Tuning an antibody Fv against a Bacteroidota ABM domain protein

The most distinctive residue at this site is a methionine on one of the target's strands, which forms a greasy patch with a phenylalanine and a leucine from the nearby helices. The target is an ABM domain-containing protein from Bacteroidota, and the binder is an antibody Fv. All structures and outcomes here come from computation, with nothing measured at the bench.

Target sequence: METQTFMLLAEVTVLPEHLAEITALAKATLIPTLREPGCEIFVQTAKQDDPNTLIFFEVFSSEAANQLHLDAPYTQAFFAGVQGKLAQKPTMTLLHHL

Starting Fv: VH: EVQLVESGGGLIQPGGSLRLSCAASGLFLFWYYMSWVRQAPGKGLEWVSVLSQSLKAYYAGSVKGRFTISRDNSKNTLYLQMNSLRAEDTAVYYCARVRPRGAFAVWGQGTTVTVSS VL: DIQMTQSPSSLSASVGDRVTITCRASQSIDNDLNWYQQKPGKAPKLLIYAGSSLQSGVPSRFSGSGSGTDFTLTISSLQPEDFATYYCQQSYDDDQVTFGPGTKVDIK

H: and L: mark heavy- and light-chain residues, and anything without a prefix belongs to the target. Numbering is sequential along each chain rather than following an antibody scheme. Each step is compared with the baseline, meaning the best design so far.

At the start, CDR-H1 covers the greasy patch of M92, F79 and L70. CDR-H2 hydrogen-bonds to E63, N66 and Q67, while H:R97 and H:R99 in CDR-H3 form salt bridges with D71.

1. H:W31->F underperforms in silico. The tryptophan, in CDR-H1, lies against L70, F79 and M92 and makes a backbone hydrogen bond to Q67. With phenylalanine, the complex cannot be modelled reliably, so there are no new contacts to compare. The smaller ring may fill the patch less well with the loop in its present form. The starting design remains the baseline.

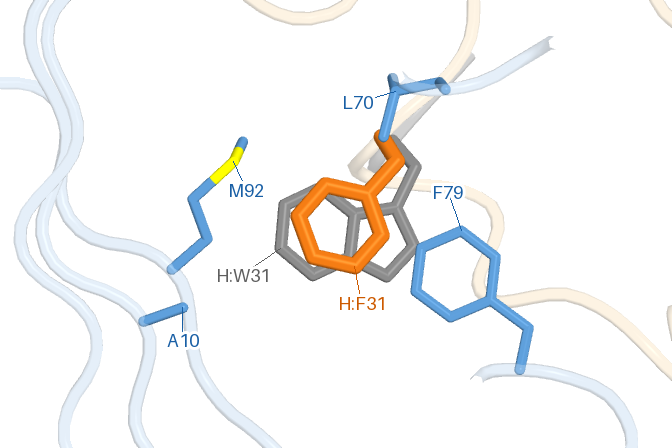
H:W31->F beside L70, F79 and M92, with the old side chain in gray, the new one in orange and target residues in blue. Throughout, dashed lines are the polar contacts of just the one model drawn; only those that persist from model to model count as bonds in the text.

2. H:L27->N + H:W31->Q is expected to reduce affinity. H:L27 has no consistent contact with the target, whereas H:W31 covers the hydrophobic patch. The variant gives no trustworthy binding arrangement. A polar amide is a poor chemical match for L70, F79 and M92, which makes H:Q31 the likelier cause, although H:N27 could also disturb CDR-H1. Neither is kept.

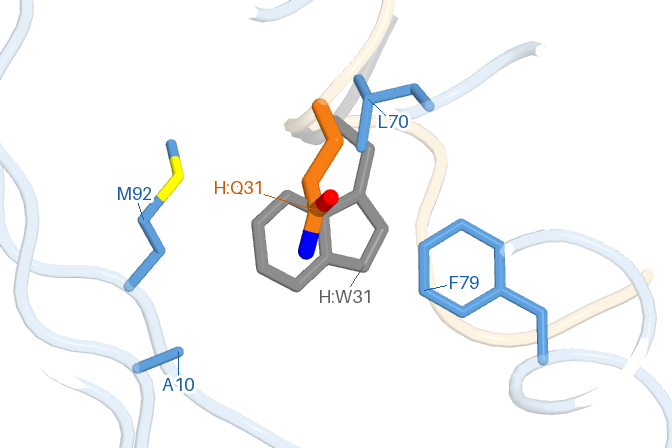
H:W31->Q with A10, L70, F79 and M92.

3. H:F30->E + H:P100->A outperforms the baseline in silico. H:F30 rests on P90, T91 and M92, and the glutamate replacing it still touches M92 while forming a salt bridge with K89. In CDR-H3, alanine keeps the proline's packing against Q67 and L68 and swaps packing on D71 for a backbone hydrogen bond. That makes chemical sense, since alanine has the backbone NH that proline lacks.

Elsewhere, H:Y33 gains a hydrogen bond to E63. The backbone bonds from H:W31 to Q67 and from H:Q53 to E63 disappear, as does the contact of H:Q53 with M92. Either mutation could account for the improvement, and both enter the baseline.

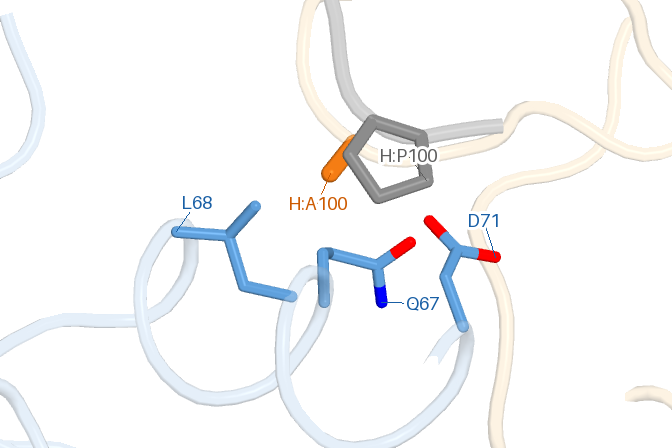
H:P100->A with Q67, L68 and D71.

4. With H:E30->F + H:R99->M, predicted affinity falls sharply. The pair removes the charges that meet K89 and D71, and the Fv can no longer be placed on the target with confidence. Losing electrostatic anchors on both CDR-H1 and CDR-H3 is a plausible explanation, but their shares cannot be separated. The baseline stands.

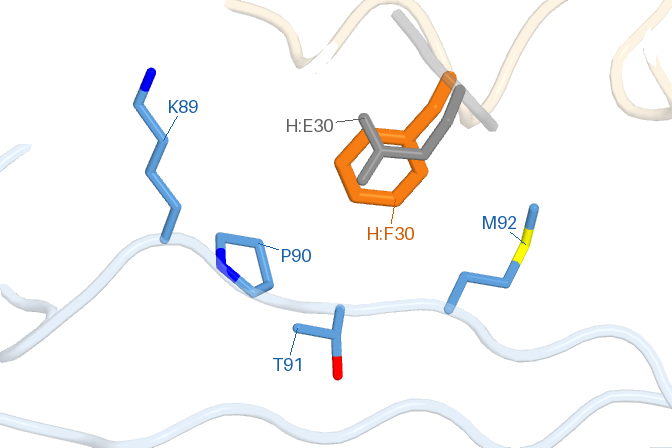
H:E30->F with K89, P90, T91 and M92.

5. H:W31->N + H:Q53->H underperforms by a wide margin in silico. In the baseline, H:W31 covers L70, F79 and M92, while H:Q53 in CDR-H2 leans on F6 and E63 and hydrogen-bonds to N66. No dependable model of the mutant complex emerges. Asparagine probably leaves the greasy patch poorly covered, and a rigid histidine ring may not reach N66 as glutamine does. Both are dropped.

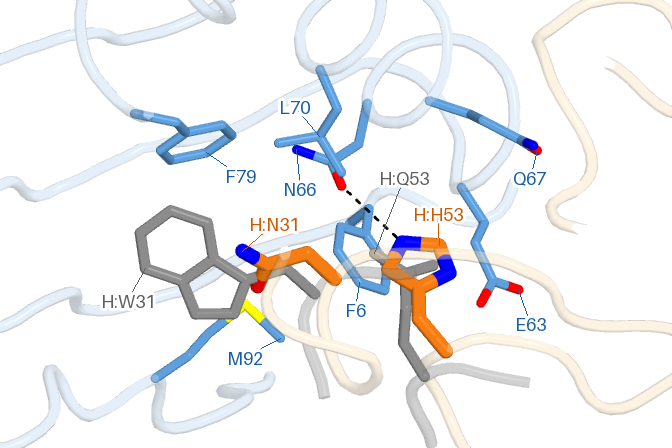
H:W31->N + H:Q53->H with F6, E63, N66, Q67, L70, F79 and M92.

6. H:Y33->R leaves predicted affinity about the same. This CDR-H1 tyrosine packs against E63 and Q67 and hydrogen-bonds to E63. Arginine retains only the Q67 contact and forms no salt bridge with E63, despite the complementary charge. H:F28 picks up a contact with K89, which may offset the loss. The baseline keeps its tyrosine.

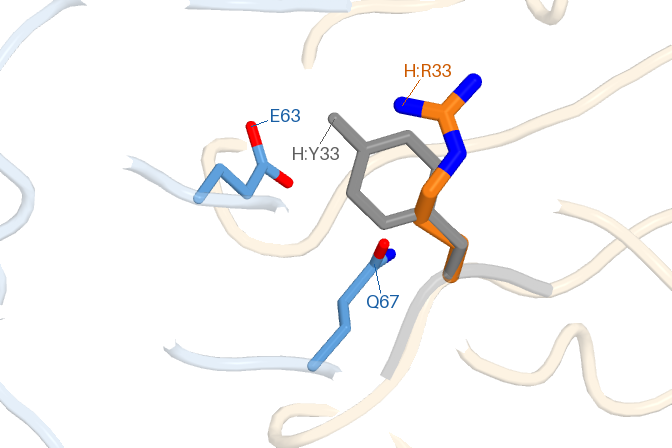
H:Y33->R with E63 and Q67.

7. H:F28->L is expected to reduce affinity greatly. The CDR-H1 phenylalanine sits against P90 in a target loop, and with leucine the predicted placement becomes unreliable. Since this is the only mutation, hydrophobicity alone does not seem sufficient here. A broad, flat ring probably suits the proline surface better than a branched side chain, and H:F28 stays.

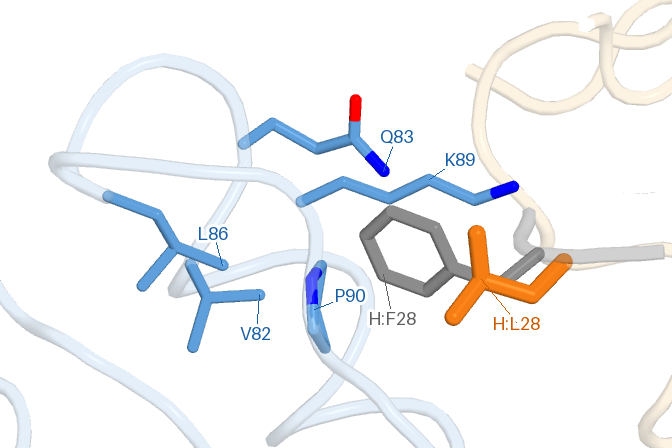
H:F28->L with V82, Q83, L86, K89 and P90.

8. The CDR-H2 pair H:Q53->V + H:S54->Y underperforms in silico. Valine still touches F6 but gives up the glutamine's packing on E63 and its hydrogen bond to N66. Tyrosine lies against F6, E63 and L94, where serine only grazes the last two, and H:F28 again reaches K89. The extra packing apparently fails to make up for the lost polar interaction, though the bulky tyrosine could carry a cost of its own. The pair is discarded.

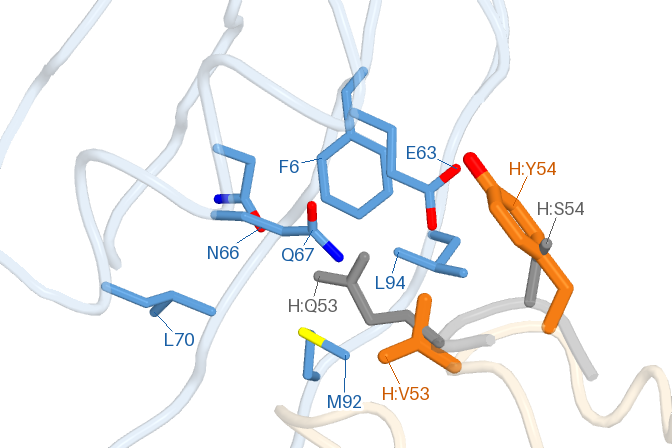
H:Q53->V + H:S54->Y with F6, E63, N66, Q67, L70, M92 and L94.

9. A large drop in predicted affinity follows H:Y32->W + H:Y33->I + H:S54->P. H:Y32 packs against L70 and F79 and hydrogen-bonds to Q76, H:Y33 bonds to E63, and H:S54 makes only glancing contact. The triple mutant has no credible modelled complex. It removes both tyrosine hydroxyls, adds bulk at H:32 and constrains the CDR-H2 backbone, and any of these could be responsible. The baseline is unchanged.

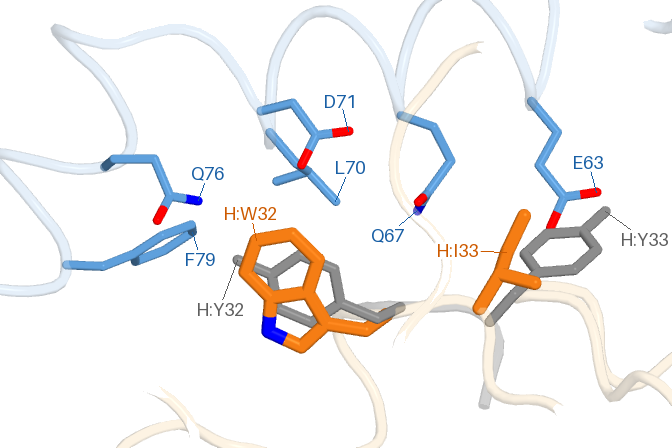
H:Y32->W + H:Y33->I with E63, Q67, L70, D71, Q76 and F79.

10. H:W31->F, now on the baseline carrying H:E30 and H:A100, is expected to enhance affinity. The smaller ring keeps F79 and M92, leaves L70 and reaches P90. Around it, H:E30 gains a hydrogen bond to the M92 backbone, H:F28 meets K89, and H:Q53 trades packing on E63 for M92.

This is the mutation that underperforms in step 1, so its effect depends on the background. One reading is that the smaller ring lets CDR-H1 settle against the strand, which pays off once a glutamate is there to bond with it. H:F31 joins the baseline.

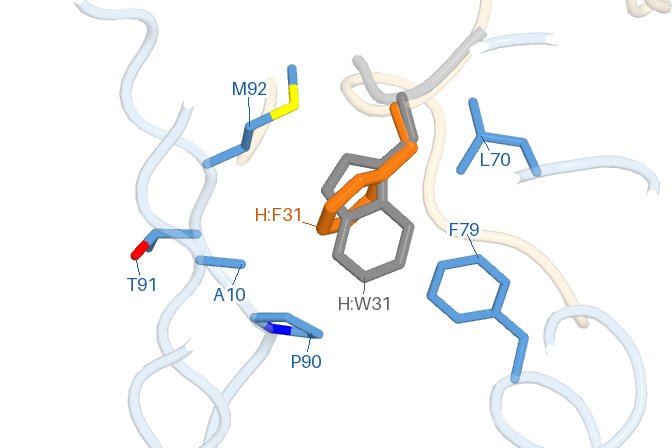
H:W31->F with L70, F79, P90, T91 and M92.

11. H:G26->H + H:F28->W + H:R99->H underperforms in silico. H:H26 packs against Q83 and makes a backbone hydrogen bond to it, where glycine hardly touches it. H:W28 adds Q83 and L86 to the phenylalanine's contacts with F79, V82, K89 and P90. H:H99 stays against D71 without the salt bridge. In addition, H:F31 and H:Q53 hydrogen-bond to Q67, and H:Y33 reaches M1.

These mostly richer contacts do not explain the result. Replacing a flexible glycine could strain CDR-H1, or histidine could be a poor partner for D71. None of the three is carried forward.

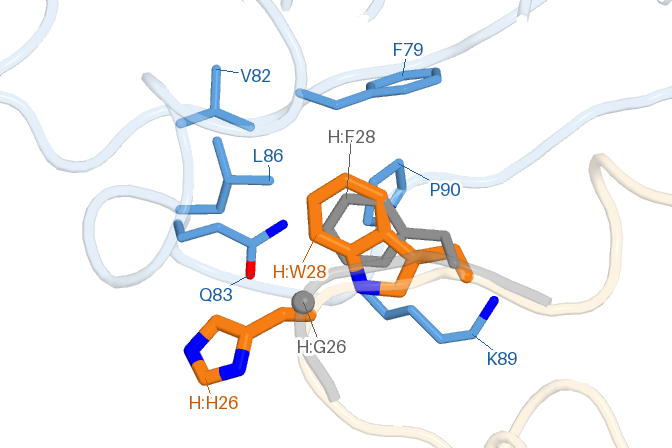
H:G26->H + H:F28->W with F79, V82, Q83, L86, K89 and P90.

12. H:F28->W + H:R99->M + H:R101->T performs on a par with the baseline in silico. Tryptophan again extends to Q83 and L86, and H:G26 makes a backbone hydrogen bond to Q83. Methionine lies against D71 but cannot form the salt bridge. Neither residue at H:101 holds a lasting contact with the target. Gains in CDR-H1 may balance a loss in CDR-H3, and the baseline stays as it is.

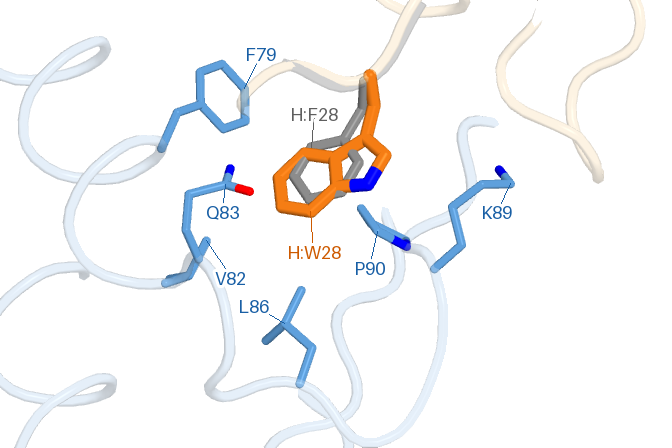
H:F28->W with F79, V82, Q83, L86, K89 and P90.

13. On its own, H:R99->S is expected to reduce affinity. Arginine provides both packing and a salt bridge at D71, while the short serine scarcely reaches it. Given that methionine is tolerated in the step 12 combination, side-chain length may matter here as well as charge. H:R99 is retained.

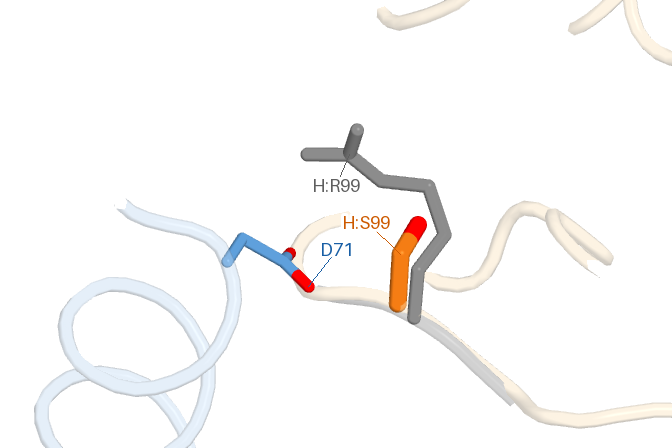
H:R99->S with D71.

14. H:F28->W + L:D94->T + L:D95->S outperforms the baseline in silico. Tryptophan gives up F79, keeps V82, K89 and P90, and adds Q83 and L86. In CDR-L3, L:T94 loses the aspartate's hydrogen bond to the M1 backbone, and L:95 makes no persistent contact before or after. The salt bridge from H:R99 to D71 also disappears.

The larger ring may help, and so may removing two negative charges from an Fv facing an acidic helix. H:W28 is never tested alone, so the credit belongs to the set, and all three enter the baseline.

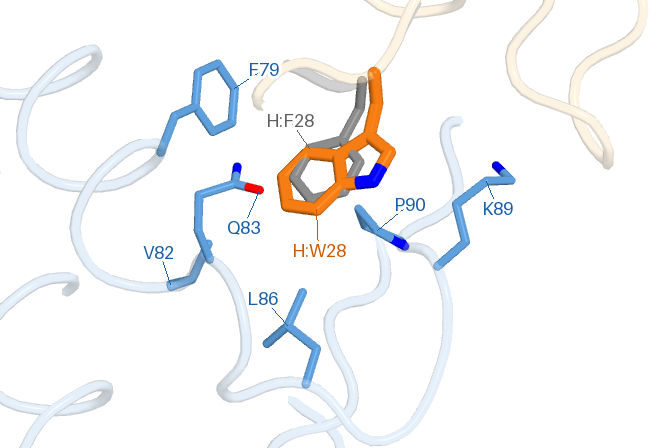
H:F28->W with F79, V82, Q83, L86, K89 and P90.

15. H:V98->T underperforms in silico. This CDR-H3 valine has no regular contact with the target, and threonine only brushes Q67. H:F31 gains a backbone hydrogen bond to Q67 and H:R99 recovers its salt bridge with D71, so the contacts offer no explanation. Valine may support the loop from within, where a hydroxyl would be less welcome. The mutation is not adopted.

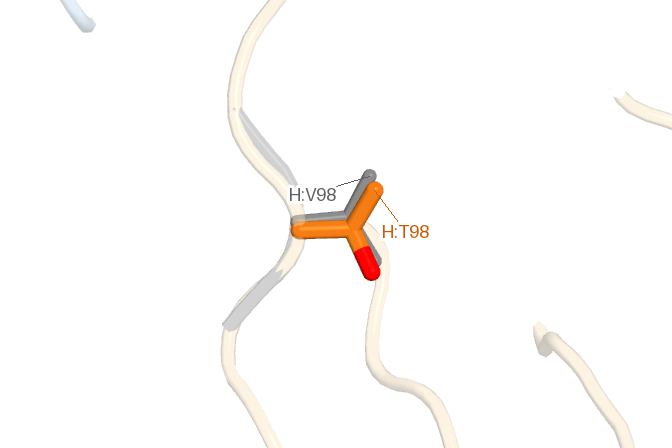
H:V98->T, with no target residue close enough to be drawn.

The best design overall is the baseline from step 14, carrying H:F28->W + H:F30->E + H:W31->F + H:P100->A + L:D94->T + L:D95->S. It far outperforms the starting Fv in silico, and its interface is predicted with confidence.

Final Fv: VH: EVQLVESGGGLIQPGGSLRLSCAASGLWLEFYYMSWVRQAPGKGLEWVSVLSQSLKAYYAGSVKGRFTISRDNSKNTLYLQMNSLRAEDTAVYYCARVRARGAFAVWGQGTTVTVSS VL: DIQMTQSPSSLSASVGDRVTITCRASQSIDNDLNWYQQKPGKAPKLLIYAGSSLQSGVPSRFSGSGSGTDFTLTISSLQPEDFATYYCQQSYDTSQVTFGPGTKVDIK

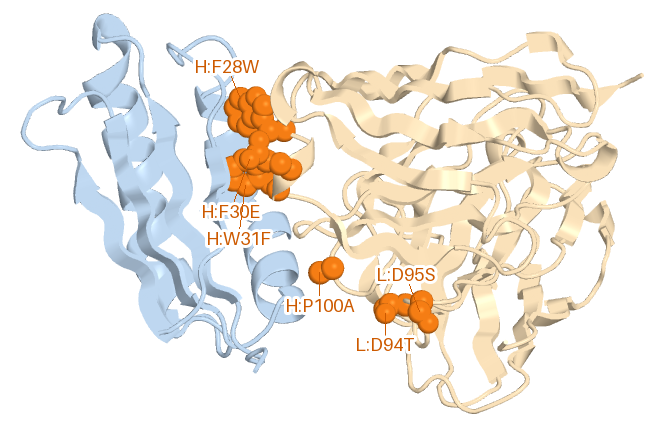
The whole final complex, with the target in pale blue, the Fv in pale orange and the side chains that differ from the start as orange spheres.

For this target, the predictions favor a heavy-chain interface built around CDR-H1. They favor a large aromatic at H:28 over V82, Q83, L86, K89 and P90, and another aromatic at H:31 against F79 and M92. Phenylalanine is preferred at H:31 once H:E30 and H:A100 are present. Between the two rings, glutamate at H:30 pairs with K89 and the M92 backbone.

Along the helices, the favored design offers polar partners: H:Y32 for Q76, H:Q53 for N66, H:R97 for D71, and the more replaceable H:Y33 for E63. It also keeps a long arginine at H:99 against D71 and an alanine at H:100 whose backbone can bond there. Neutral residues at L:94 and L:95 are part of the best combination, though their separate value is unknown.

The predictions argue against leucine at H:28, serine at H:99 and threonine at H:98. Less directly, because these come only in combinations, they disfavor polar amides at H:31, replacing H:G26 or H:Q53, and removing the charges at H:30 and H:99 together.